Designing a nanobody against an Empedobacter DUF1788 domain-containing protein

Target sequence: MIDELQIKQDFDTIFKITSSEGFLKMEALNGEIPFWIAPYEVKLHNEYEKQIENLRKKLKTNSIQALVIDLFQLASEIIFEDFTVEQIEKLEKRKSKEQFKRALQATLNIHDIFIPKIKECLESNDYNLLILKNVGSLYPFMRSHTILNNLQSAIKTKPVLIFYPGAYTGQSLNLFGELIDDNYYRANNILKHKKFIHE

Starting nanobody, the binder, numbered sequentially along its chain: EVQLVESGGGLVQAGGSLRLSCAASGSISSSYEMGWYRQAPGKQRVVVASIFNSGSTHYSNSVKGRFTISRDNAKNTVYLQMNSLKPEDTAVYYCWLLGFYFRFYWGQGTQVTVSS

Predicted starting complex, target first:
Amino acid sequence: MIDELQIKQDFDTIFKITSSEGFLKMEALNGEIPFWIAPYEVKLHNEYEKQIENLRKKLKTNSIQALVIDLFQLASEIIFEDFTVEQIEKLEKRKSKEQFKRALQATLNIHDIFIPKIKECLESNDYNLLILKNVGSLYPFMRSHTILNNLQSAIKTKPVLIFYPGAYTGQSLNLFGELIDDNYYRANNILKHKKFIHE
Amino acid sequence: EVQLVESGGGLVQAGGSLRLSCAASGSISSSYEMGWYRQAPGKQRVVVASIFNSGSTHYSNSVKGRFTISRDNAKNTVYLQMNSLKPEDTAVYYCWLLGFYFRFYWGQGTQVTVSS
Repeated sequence: MIDELQIKQDFDTIFKITSSEGFLKMEALNGEIPFWIAPYEVKLHNEYEKQIENLRKKLKTNSIQALVIDLFQLASEIIFEDFTVEQIEKLEKRKSKEQFKRALQATLNIHDIFIPKIKECLESNDYNLLILKNVGSLYPFMRSHTILNNLQSAIKTKPVLIFYPGAYTGQSLNLFGELIDDNYYRANNILKHKKFIHE
Repeated sequence: EVQLVESGGGLVQAGGSLRLSCAASGSISSSYEMGWYRQAPGKQRVVVASIFNSGSTHYSNSVKGRFTISRDNAKNTVYLQMNSLKPEDTAVYYCWLLGFYFRFYWGQGTQVTVSS
């Protein structure tokens, strides 16, 4: 209802920004990596999934190819390559939450498996804009900052829009507190950045 | 708490069809992945099929072409259409759900028996 109207308005704004020449050519970034963030509450995830796909289609209609990478789906695929359902159940039941977390982190192997798979996707596709979905959804198994830092050299040539789902409570911000404060998210929030909201 | 409730199991003759459903009850706003696994008597549990909220699917080789997984995101419900059933498909079928923070939820199971 009210949330759906606000989400639609926000996506109209995102489309205007991401379809603009200045955004696509990364003007006024002075060599900085252009990571733009669209954070949202987890309860809105189903509507955001619809609107992200709608955004991709609208961009395509305007001859702008958005490459969409779903980080949660990638992580799930890696885990199920290494574990049967029985193995996951046994691990979850026999181990503490921390031990279970560490086992999944080891399987995901950010430097030798997870990041290289993302890089392969980037190298095998032509695109004008990279969209990363579900970045915050991997906490505590992977920290968002670690993923973005490891991708930094591979993604300097195209703008990046990050859809960052959070939890329903303020405690979810604490769980995502892998960034020391919220200044990173506020400074790079695509809907609130001074570059886009002037006048 | 989230509870998964399977339905649609039963007895069916070889070559027949069944449609399983699994609904997530309780308070859940979304799920990233839902799927089905099965366990035949004396056998290990094996993944049958899974589907992401994006619609992307995975199937085991033993069911490709015969089974179709689908989901209704608004209802947090996953379906498994099972066609051309064989006696070796006889098992307890369980659904599972993978939510935010890699939280797994496991169903209680529904029996599928395929007579020759």

All structures and outcomes here are computed predictions, not measurements of binding.

1. What happens when the binder's CDR3 takes the change L98P? Result: The change is predicted to be severely damaging. L98 rests against the target's helical residue F72, and with proline the model finds no reliable placement for the binder. Proline has less reach and restricts the backbone, so it may both remove the contact and distort the loop. The starting sequence remains the best design so far.

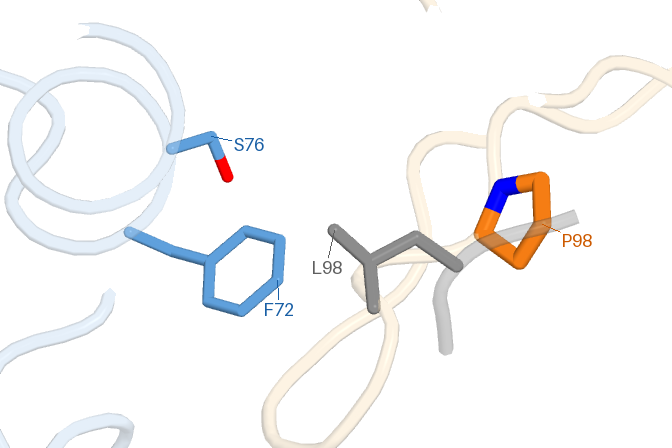
L98P beside the target's F72 and S76, with the old side chain in gray, the new one in orange and target residues in blue. Each close-up shows one of several predicted models, with close polar atoms joined by dashes; the text follows the consensus of the predictions, so the two can differ.

2. How does the binder respond to S29R in CDR1? Result: This mutant is predicted to be tolerated, with no clear gain, and is not kept. S29 lies against the target's K43 and makes a backbone hydrogen bond to N46, whereas arginine only grazes both. Those contacts appear to be dispensable.

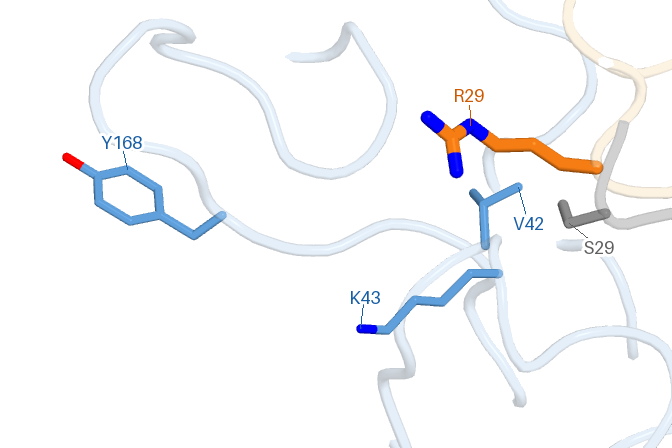
S29R with the target's V42, K43 and Y168.

3. What does S54D do in the binder's CDR2? Result: It is predicted to be highly damaging and is dropped. S54 only brushes the target's Q73, yet the mutant has no dependable binding pose, so a lost contact hardly explains the outcome. The new negative charge may sit badly near the target's D70, or the turn may need serine to keep its shape.

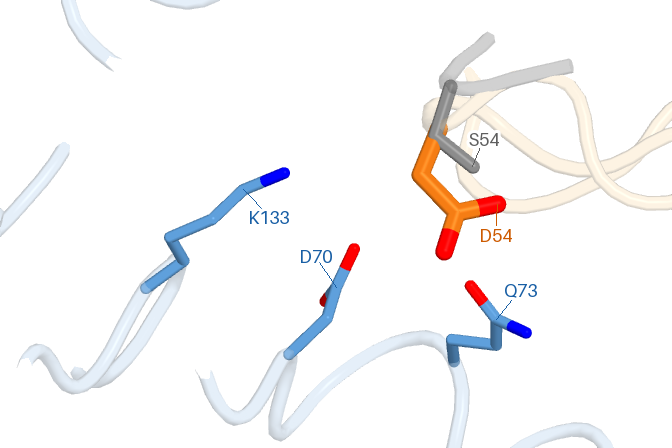
S54D, laid onto the earlier design's pose, with the target's D70, Q73 and K133.

4. Further along CDR2, what comes of S56R? Result: Arginine is predicted to be tolerated, leaving the design about level. Where serine scarcely reaches the target's Q73, arginine lies along it and forms a salt bridge with E77. An exposed charge pair often gains little over contact with water, which may be why this one brings no advantage. The change is not kept.

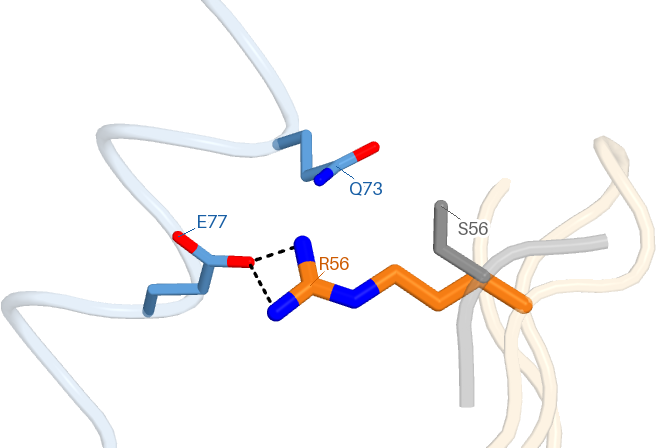
S56R with the target's Q73 and E77.

5. How does Y101V affect the binder's CDR3? Result: The prediction is that valine is tolerated, with little difference either way. Tyrosine meets the target's aromatic Y139 and F176, while the shorter valine touches the loop residue P140 instead. A large ring seems optional here, though Y101 stays for want of an improvement.

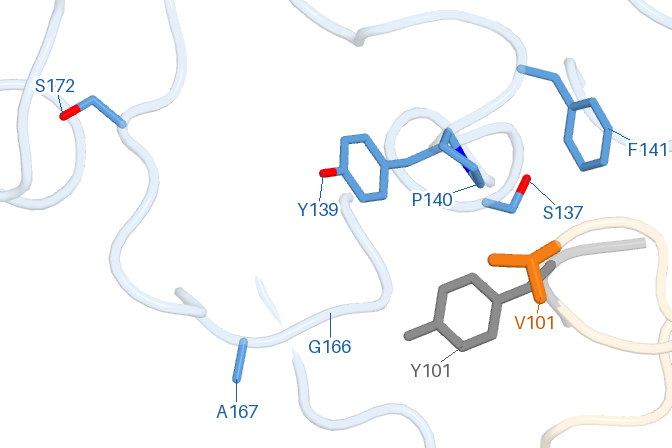
Y101V with target residues including S137, Y139, P140 and F141.

6. What follows from F104T, also in CDR3? Result: The mutant is predicted to be tolerated and fares much like the start, so it is not adopted. The binder's F104 nestles among the target's F80, I88 and F100, whereas threonine contacts V85. Elsewhere, the binder's R45 loses its salt bridge to target E89, W106 gains a hydrogen bond to that glutamate, and Y101 picks up target P140. These adjustments may offset the missing ring.

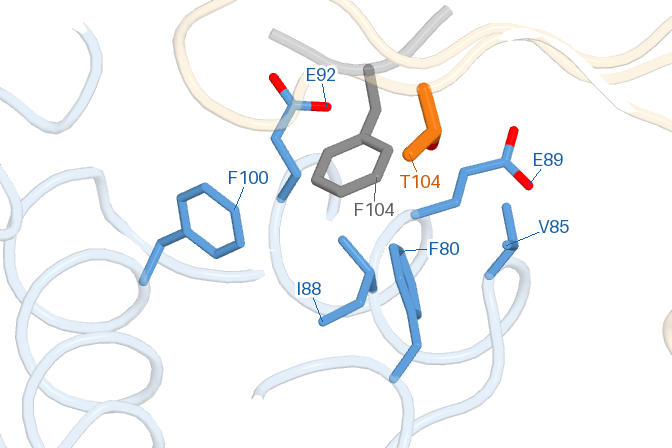
F104T with target residues including F80, V85, I88 and F100.

7. What is the effect of F52D in the binder's CDR2? Result: It is predicted to be very damaging, and F52 stays. The phenylalanine covers Q73 and S76 on a target helix, and with aspartate the model cannot settle on a complex. The likely costs are the loss of a broad contact surface and a negative charge placed near the target's E77.

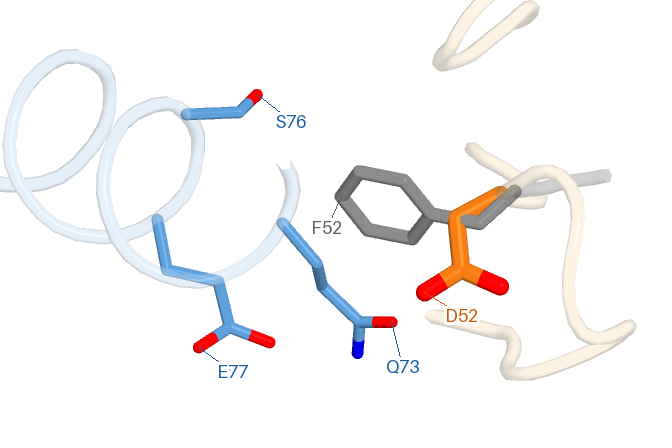
F52D, laid onto the earlier design's pose, with the target's Q73, S76 and E77.

8. Back in CDR1, how does S29L fare? Result: Leucine is predicted to be advantageous, and this mutant becomes the best design so far. Position 29 trades its contacts with the target's K43 and N46 for packing against V42 and H45. The binder's S30 moves from H45 to hydrogen bond with N46, while its Y32 loosens from target F72 and N134. Since arginine gave no gain, a compact nonpolar side chain probably suits this patch better than a long charged one.

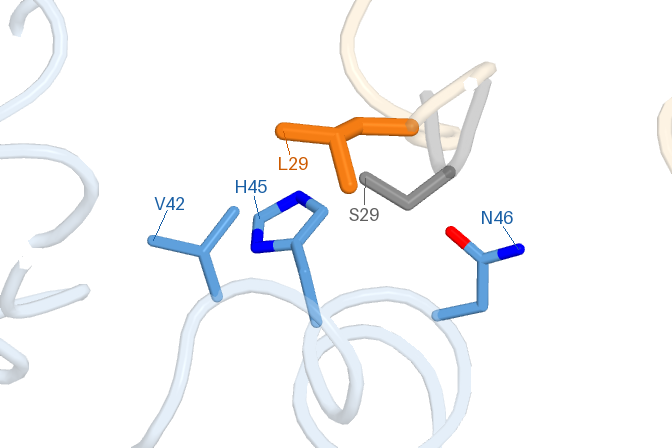
S29L with the target's V42, H45 and N46, the old binder laid onto the new pose.

9. With L29 carried forward, what does Y32N do in CDR1? Result: This change is predicted to be damaging and is set aside. In this design Y32 only skims the target's F72, and asparagine makes no lasting contact. The binder's S30 also stops packing against target N46. So light a contact does not explain the result well, and the ring may help support the loop.

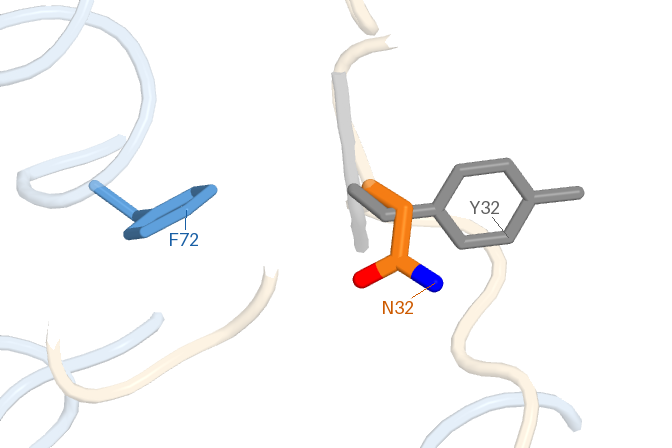
Y32N with the target's F72.

10. What if the binder's CDR3 receives Y101G? Result: Glycine is predicted to be tolerated, with no real change in standing, and is not kept. Tyrosine's packing against the target's S137 and Y139 disappears, but the backbone-to-backbone hydrogen bond with S137 survives. The binder shifts, with its G26 and S27 bonding to target N46 and I28 replacing L29 against V42. As with valine, the tyrosine side chain seems expendable.

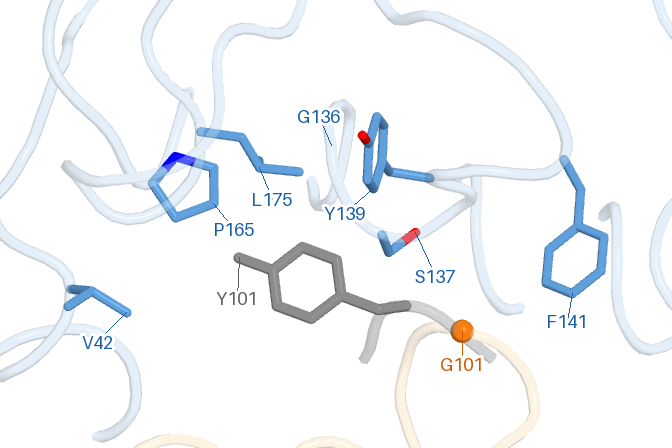
Y101G with target residues including G136, S137, Y139 and F141.

11. Next door in CDR3, what does F100Y bring? Result: The substitution is predicted to be strongly damaging and is rejected. The binder's F100 sits among the target's H45, F72, N134, S137 and P165. Tyrosine keeps S137 and P165, reaches V42 and hydrogen bonds to the P165 backbone, but loses the rest. The binder shifts, and its S30 no longer bonds to target N46. Accommodating the hydroxyl seems to displace the ring, at a cost the new bond does not repay.

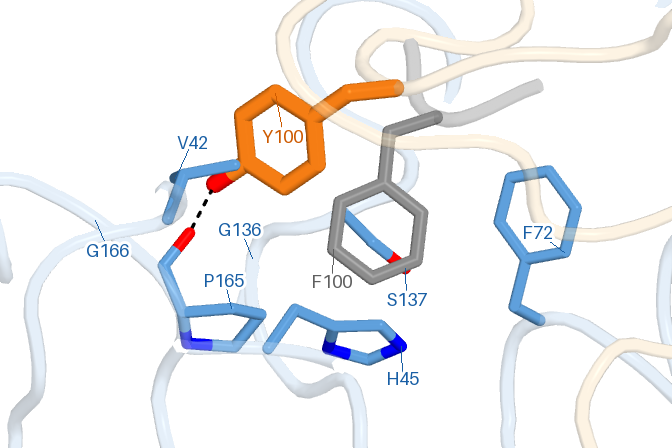
F100Y with target residues including V42, H45, F72, S137 and P165.

12. How does CDR1 take S30Y? Result: Tyrosine is predicted to be damaging, so the S29L mutant remains the best design so far. S30 hydrogen bonds to the target's N46, while tyrosine instead leans on H45 and bonds to it. The binder's L29 loses that histidine, and S31 loses its bonds to target H45 and E49, although Y32 and N53 gain contacts. The bulky ring may fit this spot poorly, but the mixed contacts leave the cause uncertain.

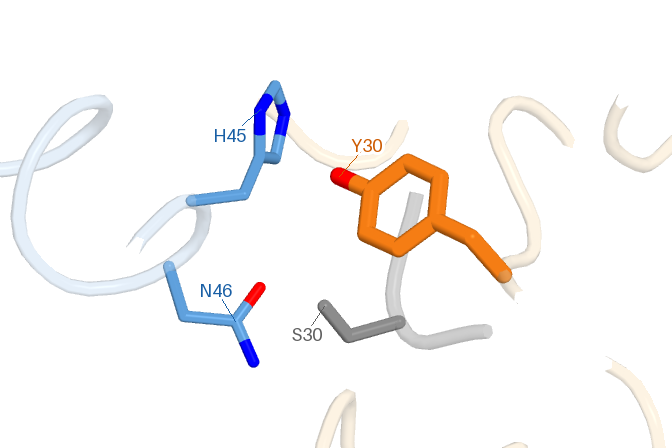
S30Y with the target's H45 and N46, the old binder laid onto the new pose.

13. And what about S30I at the same position? Result: The change is predicted to be advantageous, making this the best design so far, with L29 and I30 both carried forward. Isoleucine gives up serine's bonds to the target's N46 and settles against V42 and H45. The pose shifts, and the binder's Y32 regains target F72, N134 and S137. L29 and S31 lose the same contacts as in the tyrosine mutant, so those losses cannot be what separates the two. A branched, nonpolar side chain that reaches target V42 is the likelier difference.

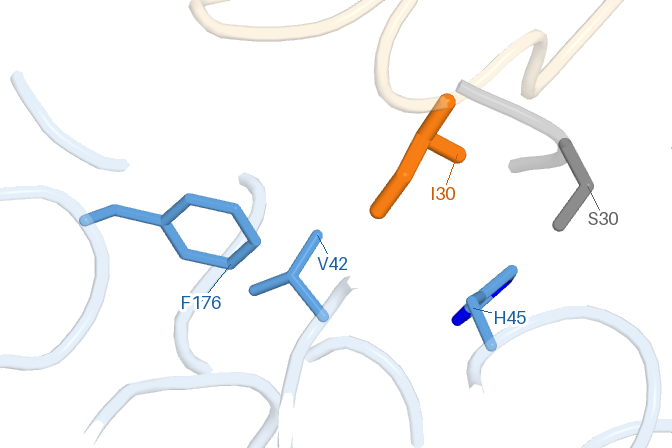
S30I with the target's V42, H45 and F176, the old binder laid onto the new pose.

14. What does the CDR2 change S54P do to this design? Result: Proline is predicted to be damaging and is not kept. Serine lightly touches the target's E49, Q73 and K133, whereas proline holds no stable contact. Its binder neighbors suffer too, as N53 loses its hydrogen bond to target H45 and S56 its bond to Q73. Together with the aspartate mutant, this suggests that a small, neutral, flexible residue helps position the turn.

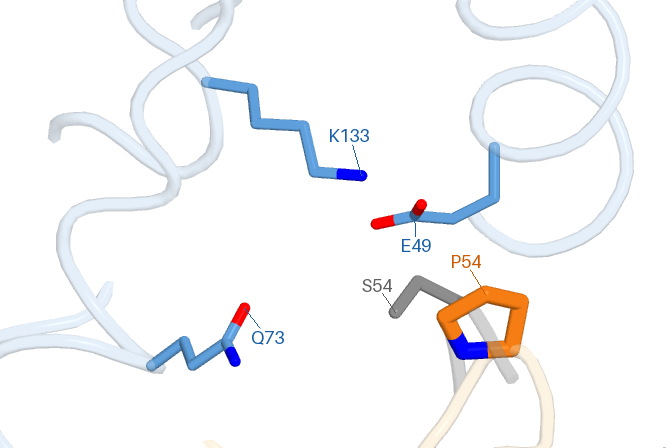
S54P with the target's E49, Q73 and K133.

15. What is the outcome of E33T in the binder's CDR1? Result: This mutant is predicted to be damaging, and E33 stays. Glutamate hydrogen bonds to the target's S76, while threonine makes only glancing contact with F72, S76 and F80. The binder's Y32 also loses target F72, N134 and S137, and new contacts from S31 and F52 do not compensate. Threonine is polar, but probably too short to make the same bond.

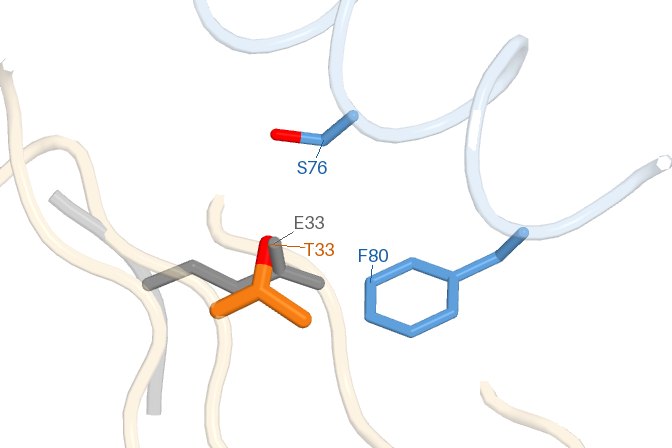
E33T with the target's S76 and F80.

16. Returning to CDR3, how does F104Y perform? Result: It is predicted to be severely damaging and is discarded. The binder's F104 lies among the target's F80, I88 and F100, and tyrosine leaves the model without a trustworthy pose. Threonine was tolerated here in the starting design, so the trouble is probably not a strict need for phenylalanine. More likely, a hydroxyl at the far end of the ring finds neither room nor a partner in this nonpolar pocket.

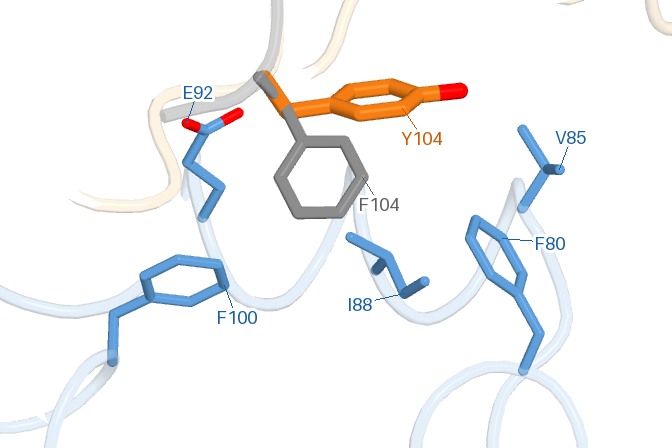
F104Y, laid onto the earlier design's pose, with target residues including F80, I88 and F100.

17. What does Y101F do in the same loop? Result: Phenylalanine is predicted to be tolerated, with no appreciable difference, and is not adopted. Either ring rests against the target's Y139, so the hydroxyl appears to add little. This agrees with the valine and glycine mutants.

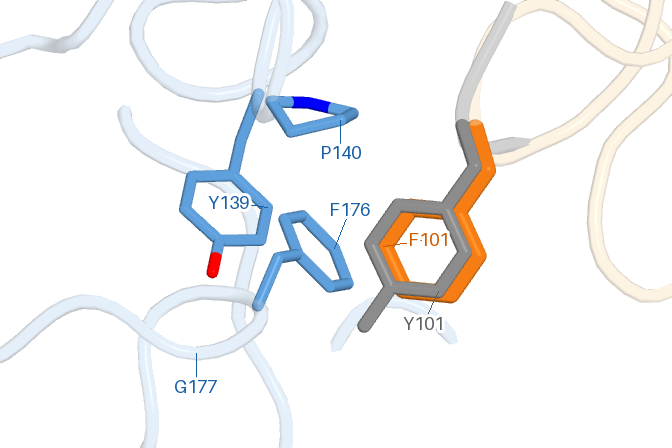
Y101F with the target's Y139, P140, F176 and G177.

The best design overall combines S29L and S30I. It is predicted to be strongly advantageous relative to the start, though confidence in its modelled interface is only moderate.

Final sequence: EVQLVESGGGLVQAGGSLRLSCAASGSILISYEMGWYRQAPGKQRVVVASIFNSGSTHYSNSVKGRFTISRDNAKNTVYLQMNSLKPEDTAVYYCWLLGFYFRFYWGQGTQVTVSS

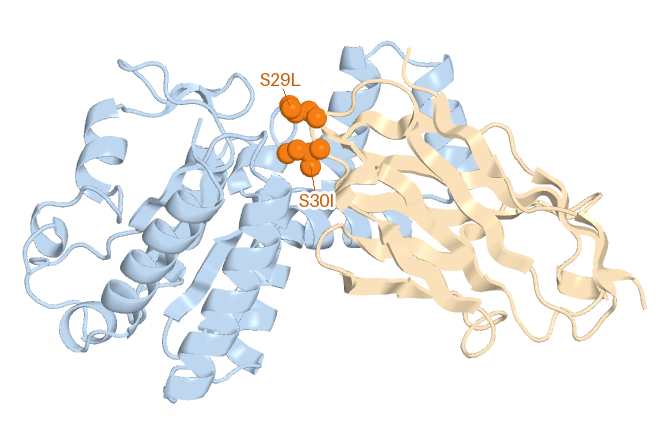
The whole final complex, with the target in pale blue, the binder in pale orange and the side chains that differ from the start as orange spheres.

What, then, does this target want from a binder? The predictions favor branched, nonpolar side chains at CDR1 positions 29 and 30, with I30 covering the target's V42 and H45 in the final model. They also favor keeping the binder's aromatic Y32 and its L98 against target F72, the aromatic F52 over target Q73 and S76, and the long polar E33 bonding to S76. Binder position 54 does best with serine, and position 100 with phenylalanine, although that ring is not among the final model's main contacts.

The modelled interface also rests on residues that were never changed. The binder's F102 sits among the target's F72, A75, I79, L104, L138 and F141, and N53 bonds to target H45. Binder residues Y37, V47, W96 and W106 join F104 in covering the nonpolar surface around target F80, V85 and I88, while R45 pairs with target E89.

Binder position 101 is permissive, and arginine at 29 or 56 and threonine at 104 bring no predicted gain. The predictions argue against tyrosine at 30, 100 or 104, aspartate at 52 or 54, proline at 54 or 98, and shortening Y32 to asparagine or E33 to threonine.